Refining a nanobody against a bacterial DUF4375 protein

The target is a bacterial protein containing a DUF4375 domain, and the sequence here may cover just one domain of it. The binder is a 113-residue nanobody.

Target sequence: MNKLDAQSVIEELEAEINNGGLDQYFTNSAGDRAHQAVRALRAVRAEHTATIIERAIAKFPNALVPGERDLRLDILEDLSPHGDLFAAEDAAFLEYRDDLAGLVAAYLERT

Starting nanobody: QVQLQESGGGLVQAGGSLRLSCAASGNISGILYYGWYRQAPGKEREFVAAILRIGKILYADSVKGRFTISRDNAKNTVYLQMNSLKPEDTAVYYCASNYGEYWGQGTQVTVSS

Modelled complex:
């Protein structure tokens, strides 16, 4: 994963969660890259945040988030009919235990 | 570009109530969420409650059923209604927004037994 892709994936994740939480993230096109987002978070050393997103992903069957949005939406209707499945992960993410902006900036400079 | 100002803190007896306010100014059209956090002496900052842009509301387990977050868009203000207060709620309460970038100065809440 190149540096600009890692930055883009993390920024998209962050914007969706700040706006409407992980349920919105998985509903929208940003959710197509959910597994890439975990890899990007670990690449920038955002380990607390990566663990939070992995917990959310683990709620999908076989811990697999479909890249195809229509399939993902069908799964979400079954798992999260009230949009509250990821409330604990949303709260944990918003703690900002990782300085995401700082970690991304350091990552871009390192290589 | 966003300024946040907390108010409404003070001293209250256990079982009592307080209402905190967070007034936003500056580039308020870009605000994505409002969060309430608190920090007691010698402890790490912890999440309390948030209201997201789309109106989704989140609470920490320790405050569910006692605290209520609400938003008045006409006044660009977010409120934290704190009921059934306990000594363990004693902390400095902070308002924050957008990626944890903007923080208020904090307002002290002290709950005596």
């Amino acid at each position: 994963m190149n540096k600009l892709d890692a930055q883009s994936v993390i920024e998209e994740l962050e914007a969706e969660i700040n706006n409407g939480g992980l349920d919105q993230y998985f509903t929208n096109s940003a959710g197509d890259r959910a597994h890439q987002a975990v890899r990007a978070l670990r690449a920038v050393r955002a380990e607390h945040t990566a663990t939070i997103i992995e917990r959310a992903i683990a709620k999908f069957p076989n811990a697999l988030v479909p890249g195809e949005r229509d399939l993902r939406l069908d799964i979400l209707e079954d798992l999260s009919p009230h949009g509250d499945l990821f409330a604990a992960e949303d709260a944990a993410f918003l703690e900002y235990r990782d300085d995401l902006a700082g970690l991304v900036a350091a990552y871009l400079e390192r290589t | 570009q966003v300024q946040l100002q907390e108010s409404g803190g003070g001293l209250v007896q256990a079982g009592g109530s307080l209402r905190l306010s967070c007034a936003a100014s500056g580039n308020i059209s870009g605000i994505l969420y409002y969060g309430w956090y608190r920090q007691a002496p010698g402890k790490e900052r912890e999440f309390v409650a948030a209201i997201l842009r789309i109106g989704k509301i989140l609470y920490a387990d320790s405050v569910k059923g006692r605290f209520t977050i609400s938003r008045d868009n006409a006044k660009n203000t977010v409120y934290l209604q704190m009921n059934s207060l306990k000594p363990e709620d004693t902390a400095v309460y902070y308002c924050a927004s957008n990626y944890g970038e903007y923080w208020g100065q904090g307002t002290q809440v002290t709950v005596s037994s």

Numbering runs sequentially along each chain, without an antibody numbering scheme. The site on the target is mostly helical, with Glu14, Asn18 and Asn19 leading into a loop at Gly20, and Asp90, Ala91, Leu94 and Glu95 forming a second patch. The starting nanobody meets it with all three CDR loops and its framework residues Tyr37 and Phe47. All structures and outcomes here come from a structural model, so they are plausible predictions that no experiment has checked.

Trial 1. The binder's Arg53 goes to Lys, Ile54 to Trp, Lys56 to Arg and Asn98 to Ser, and the modelled interface deteriorates sharply. In the starting design, Arg53 and Ile54 make backbone hydrogen bonds with the target's Asn19, Lys56 forms a salt bridge with its Asp90, and Asn98 only grazes its Asn18. The variant has no reliable placement on the target. A bulky Trp could crowd the close backbone pairing, but none of the replacements is tested alone.

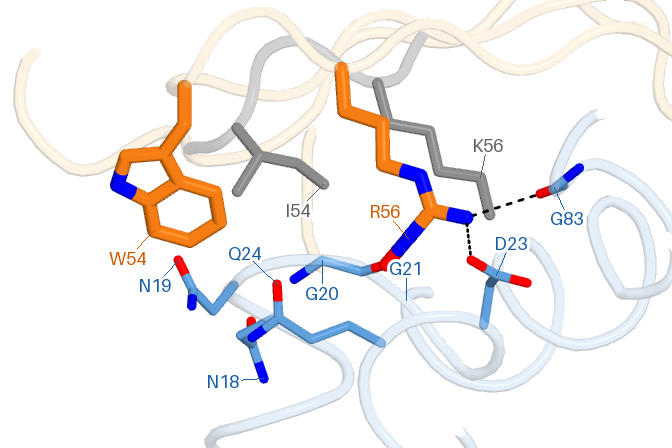
Lys56 to Arg and Ile54 to Trp near the target's Asn19, Gly20 and Gly83, with old side chains gray, new ones orange and target residues blue. Only one of the repeated predictions is pictured each time, with dashes for its possible hydrogen bonds; the text goes by what most predictions agree on, which may be fewer bonds.

Trial 2. Replacing the binder's Arg53 with Leu makes the modelled interface deteriorate badly. Arg53 lies against the target's Asn19 while their backbones hydrogen-bond, and with Leu the model cannot settle on a pose. Leu keeps the same backbone groups, so its branched, nonpolar side chain probably fits poorly beside this polar residue.

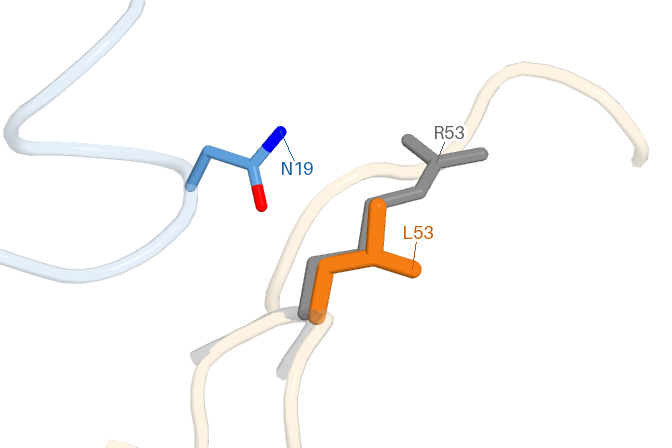
Arg53 to Leu beside the target's Asn19.

Trial 3. With the binder's Leu32 changed to Phe, Tyr33 to His, Leu58 to Ile and Tyr99 to Phe, the modelled interface deteriorates greatly. The original residues at 32, 33 and 99 surround the target's Asn18, while Leu58 rests on its Ala87 and Asp90. No dependable pose remains to show which change matters. Replacements that look conservative can evidently be disruptive together.

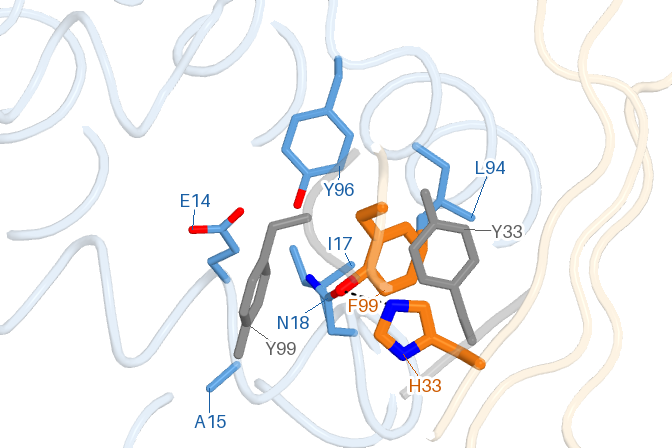
Tyr99 to Phe and Tyr33 to His, with the target's Glu14, Asn18, Leu94 and Tyr96.

Trial 4. Changing the binder's Tyr99 to Ser, in CDR3, improves the modelled interface greatly. Tyr leans on the target's Glu14 and Asn18, but hydrogen-bonds only through its backbone, to Asn18. Ser keeps that bond and adds side-chain hydrogen bonds to both residues, suggesting that a hydroxyl close to the backbone suits this polar spot better than a large ring. Elsewhere, the binder's Lys56 gains a bond to the target's Gly20 backbone, and Tyr37 stops packing against Leu94. Ser99 is carried forward.

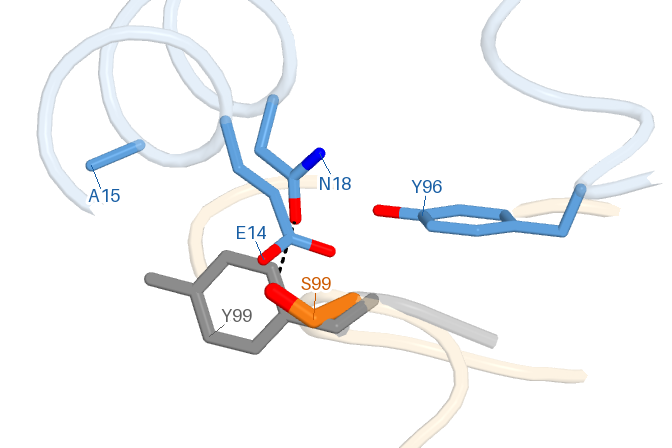
Tyr99 to Ser near the target's Glu14, Ala15, Asn18 and Tyr96.

Trial 5. The binder's Tyr33, in CDR1, becomes Met, and the modelled interface deteriorates relative to the best design so far. Both side chains touch the target's Asn18 and Leu94, and the binder's Ser99 even gains a hydrogen bond and packing with the target's Tyr96. The contacts do not explain the decline, and Tyr33 stays.

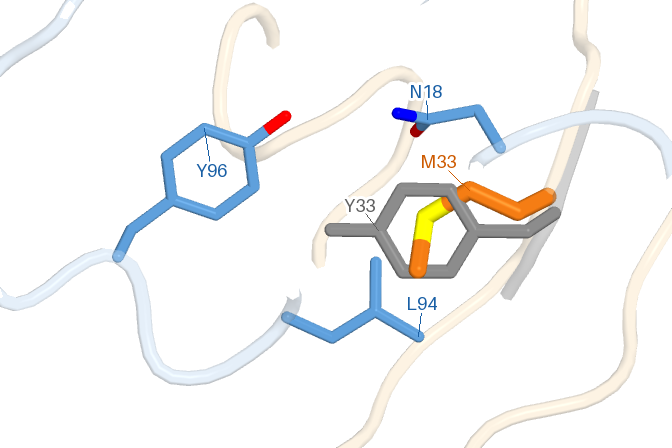
Tyr33 to Met, with the target's Asn18, Leu94 and Tyr96.

Trial 6. The binder's Tyr33 goes to Leu and Leu52 to Val, and the modelled interface deteriorates severely. Tyr33 spans the target's Asn18 and Leu94, and Leu52 covers its Asn19 and Gly20. The variant cannot be positioned with confidence. Shrinking both side chains may leave the middle of the interface underfilled.

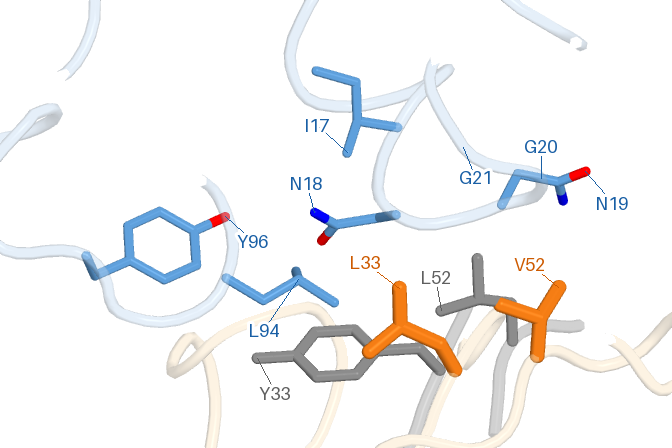
Leu52 to Val and Tyr33 to Leu, with the variant laid onto the earlier design's pose, near the target's Asn18, Asn19, Gly20 and Leu94.

Trial 7. Changing the binder's Tyr33 to Met, Arg53 to Gly, Ile54 to Thr and Leu58 to Val improves the modelled interface. Gly53 makes backbone hydrogen bonds with the target's Asn18 as well as Asn19, perhaps because losing the side chain lets CDR2 approach more closely. Thr54 keeps the backbone pairing with Asn19 and adds a hydroxyl bond to that residue's backbone, which Ile cannot make. Val58 sits on the target's Asp90, Ala91 and Leu94, where Leu touched Ala87 and Asp90. Met33 touches only Asn18, and since it hurts on its own in trial 5, it is either compensated for or better suited to these new surroundings. All four replacements are carried forward.

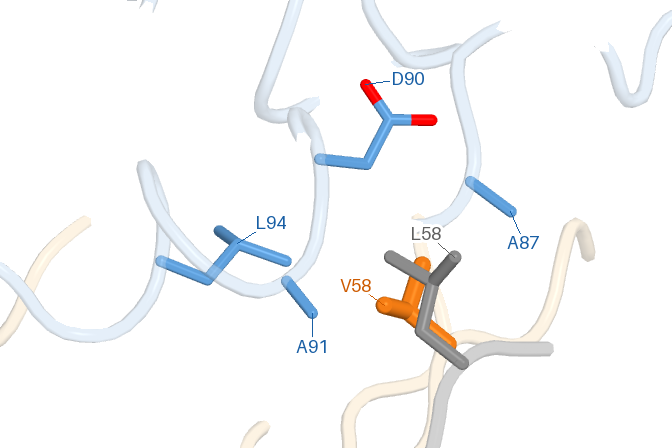
Leu58 to Val, with the target's Ala87, Asp90, Ala91 and Leu94.

Trial 8. When the binder's Leu52 becomes Ala, Gly53 Ser, Thr54 Leu and Ser99 Ile, the modelled interface deteriorates drastically. The model finds no convincing pose. These replacements trim the side chain covering the target's Asn18 to Gly20 and remove the hydroxyls that bond to its Asn19 backbone and to Glu14, Asn18 and Tyr96. Any of those losses could contribute, as could the added side chain at 53.

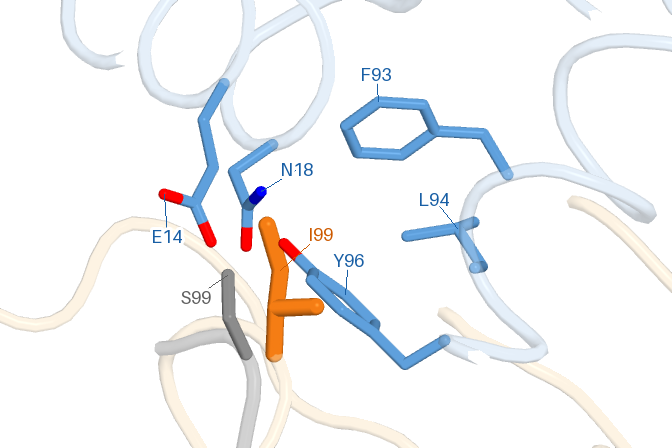
Ser99 to Ile, with the variant laid onto the earlier design's pose, near the target's Glu14, Asn18 and Tyr96.

Trial 9. The binder's Leu32 goes to Phe and Lys56 to Asp, and the modelled interface deteriorates by a wide margin. Phe32 keeps contact with the target's Asn18 but loses Ala15. Lys56 had a salt bridge to the target's Asp90 and a hydrogen bond to its Gly83 backbone, whereas Asp56 merely brushes Gly20. A negative charge near Asp90 is a likely problem, although Phe32 may share the responsibility.

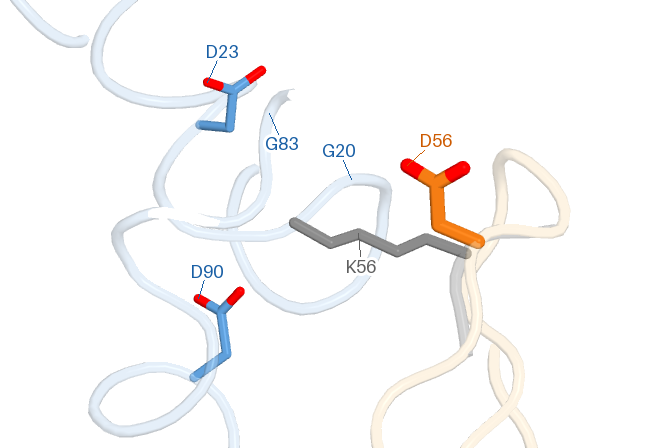
Lys56 to Asp, with the target's Gly20, Asp23, Gly83 and Asp90.

Trial 10. With the binder's Lys56 changed to Val and Ser99 to Lys, the modelled interface holds about steady. Val56 gives up the bonds to the target's Asp90 and Gly83 and hardly reaches Gly20. Lys99 rests against Glu14 and Tyr96 without Ser's hydrogen bonds. Positive charge near Glu14 might offset these losses, or the lost bonds may matter less than they appear to. Either way, the salt bridge is dispensable in this combination, which is not carried forward.

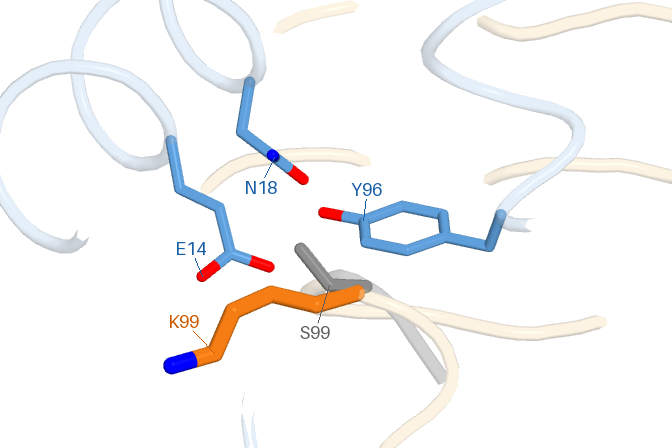
Ser99 to Lys near the target's Glu14, Asn18 and Tyr96.

Trial 11. The binder's Met33, Gly53 and Lys56 all become Arg, and Val58 becomes Phe. The modelled interface deteriorates heavily, leaving no trustworthy pose. Every replacement adds bulk, including where Met33 and Gly53 meet the target's Asn18 and where Val58 meets its Asp90, Ala91 and Leu94. Crowding is a reasonable guess, and extra positive charge does not rescue the design despite the acidic target.

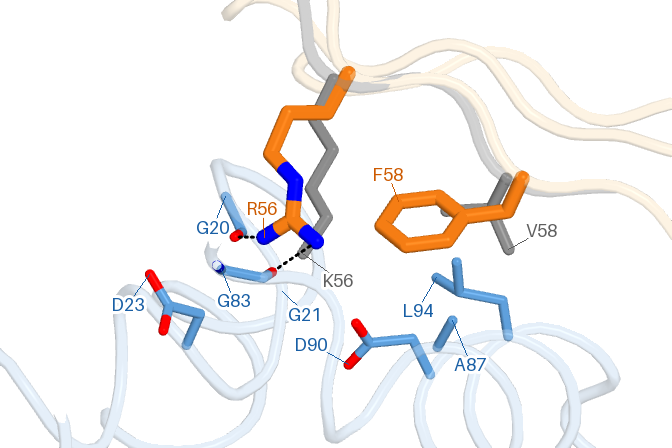
Lys56 to Arg and Val58 to Phe, with the target's Gly83, Ala87, Asp90 and Leu94.

Trial 12. Returning the binder's Gly53 to Arg makes the modelled interface deteriorate. Arg packs against the target's Asn19 and keeps the backbone bond there, but the backbone bond to Asn18 disappears, as does the bond from the binder's Ser99 to Glu14. This isolates one replacement from trial 7 and shows that Gly53 contributes in this background, probably by allowing closer backbone pairing.

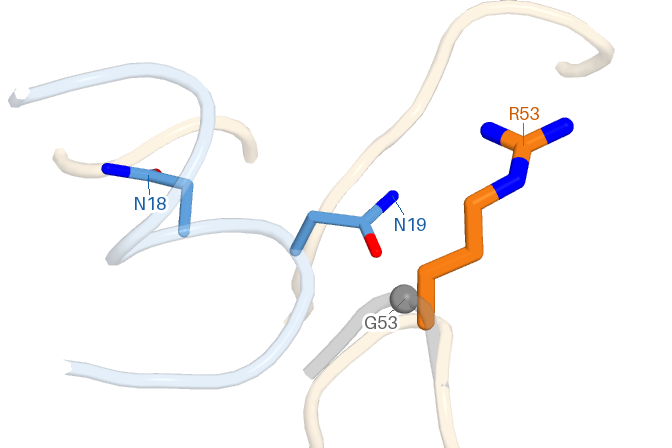
Gly53 to Arg beside the target's Asn18 and Asn19.

Trial 13. Changing the binder's Gly30 to Ser and Glu101 to Arg leaves the modelled interface essentially unchanged. Neither position touches the target consistently, before or after, which may be why even a charge reversal is tolerated. The binder's Leu32 loses contact with the target's Asn18 at no evident cost. The best design so far stays as it is.

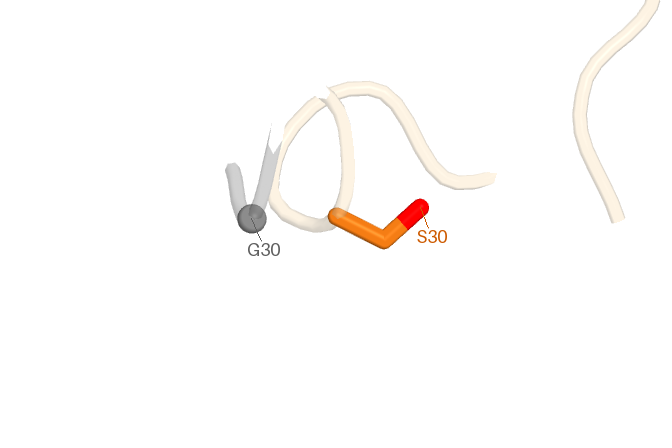
Gly30 to Ser, with no target residue close enough to be drawn.

Trial 14. The binder's Gly53 goes to Leu, and the modelled interface deteriorates steeply. Leu still touches the target's Asn19, but the backbone bonds to both Asn18 and Asn19 are gone, and the binder's Ser99 loses its bond to Glu14. Together with trials 2 and 12, this puts Gly ahead of Arg and Arg ahead of Leu. A flexible side chain seems to preserve part of the pairing, while a branched one disrupts it.

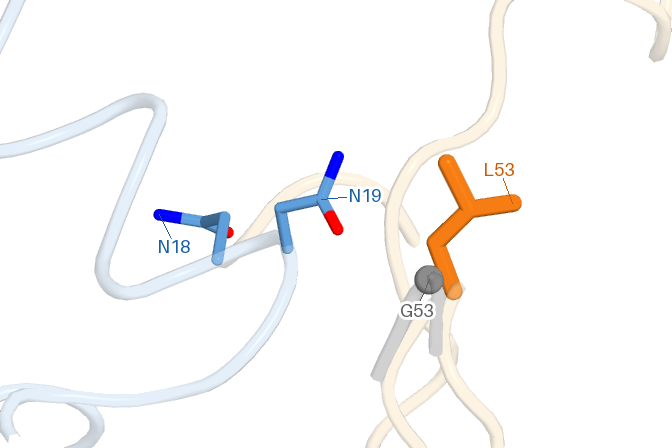
Gly53 to Leu, with the target's Asn18 and Asn19.

Trial 15. With the binder's Ile57 changed to Thr and Gly100 to Leu, the modelled interface improves. Neither position makes lasting contact with the target in either design, and the binder's Ser99 actually loses its hydrogen bonds to the target's Asn18 and Tyr96, so the contacts do not account for the gain. An indirect effect on loop shape is possible, since Leu restricts the backbone more than Gly. Both replacements are carried forward, with neither credited individually.

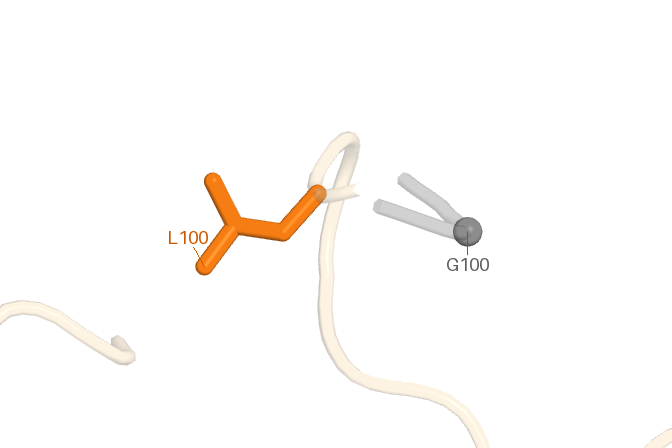
Gly100 to Leu, with the old binder laid onto the new pose and no target residue near enough to be drawn.

Trial 16. Replacing the binder's Gly53 with Asn and Val58 with Trp causes a large deterioration in the modelled interface. No well-defined pose survives. Asn adds a side chain where Gly pairs with the backbone of the target's Asn18 and Asn19, and Trp puts a double ring where compact Val meets Asp90, Ala91 and Leu94. Either could hold the surfaces apart.

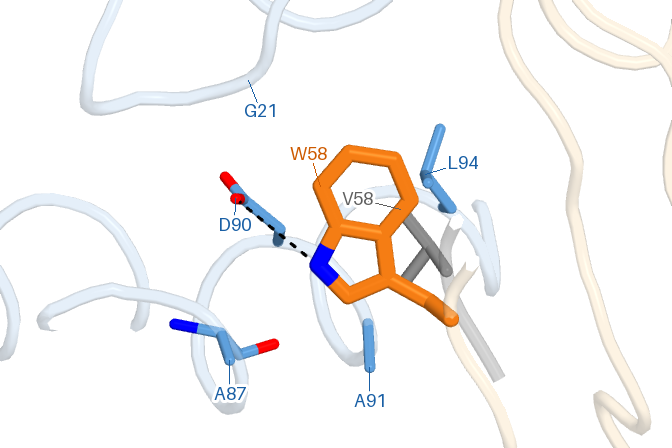
Val58 to Trp near the target's Ala87, Asp90, Ala91 and Leu94.

Trial 17. The binder's Leu52 becomes Phe and Ser99 becomes Val, and the modelled interface deteriorates strongly. Phe52 keeps Leu's contacts and also reaches the target's Gly21 and Leu94, but the binder's Gly53 loses its backbone bond to Asn18 and Val58 loses Leu94. Val99 lies against Glu14 and Tyr96 without Ser's hydrogen bond to Glu14. The ring may be displacing its neighbours, though the two effects cannot be separated. Touching more of the target is no guarantee of a better fit.

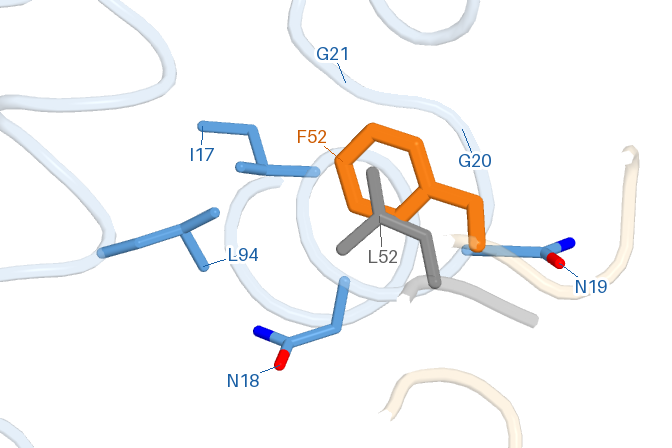
Leu52 to Phe, with the target's Asn18, Asn19, Gly20, Gly21 and Leu94.

Trial 18. The binder's Leu32 goes to Ile and Glu101 to Ser, with no appreciable change in the modelled interface. Ile32 touches the target's Asn19 in place of Ala15 and Asn18, and position 101 still makes no steady contact. Position 32 appears to accept a similarly sized aliphatic residue. Neither replacement is kept.

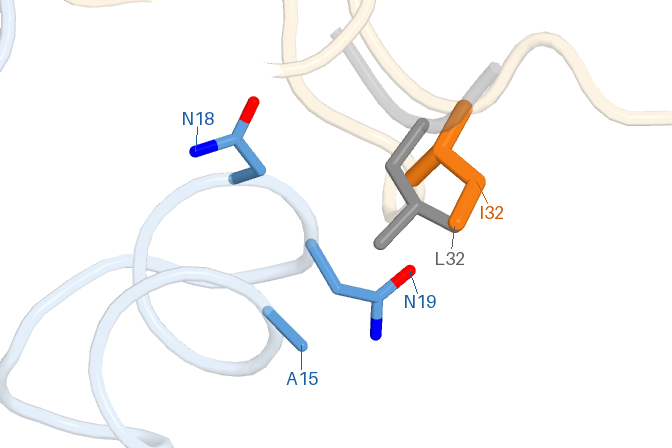
Leu32 to Ile near the target's Ala15, Asn18 and Asn19.

The best design overall comes from trial 15. Its modelled interface is confidently placed and greatly improved over the start, and it carries Tyr33 to Met, Arg53 to Gly, Ile54 to Thr, Ile57 to Thr, Leu58 to Val, Tyr99 to Ser and Gly100 to Leu.

Final nanobody: QVQLQESGGGLVQAGGSLRLSCAASGNISGILMYGWYRQAPGKEREFVAAILGTGKTVYADSVKGRFTISRDNAKNTVYLQMNSLKPEDTAVYYCASNSLEYWGQGTQVTVSS

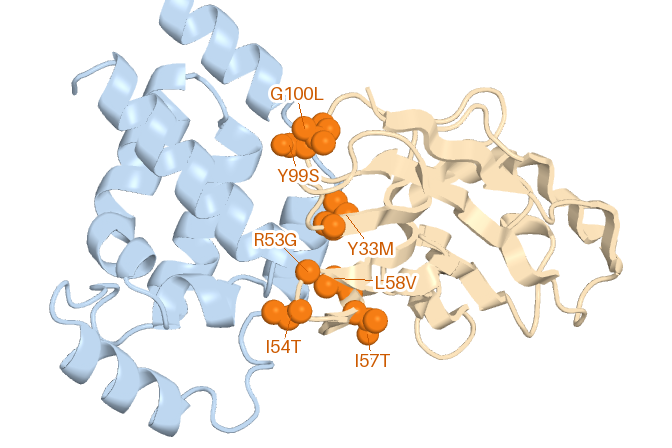
The whole final complex, with the target pale blue, the binder pale orange and side chains that differ from the start shown as orange spheres.

For this target, the predictions favor close backbone pairing between CDR2 and the target's Asn18 and Asn19. Gly is the best residue tried at binder position 53, with Thr54 adding a hydroxyl bond and medium-sized Leu52 packing alongside. At binder position 99, facing the target's Glu14, they favor small, polar Ser over Tyr, although Lys is tolerated together with Val56.

Around that core, the favored design uses Leu32 and Met33 against the target's Asn18, with Met33 supported only in combination, and compact Val58 against Asp90, Ala91 and Leu94. The binder's Lys56 pairs with Asp90, helpfully perhaps but not indispensably. Framework Tyr37 and Phe47 hydrogen-bond to the target's Leu94 and Glu95 respectively, though neither is ever varied. Thr57 and Leu100 help as a pair without direct contact.

The predictions argue most clearly against Leu at binder position 53 and, less strongly, Arg. On evidence from combined replacements, they also discourage Asp at 56, large rings at 52, 54 or 58, shrinking Leu52, and branched nonpolar residues at 99.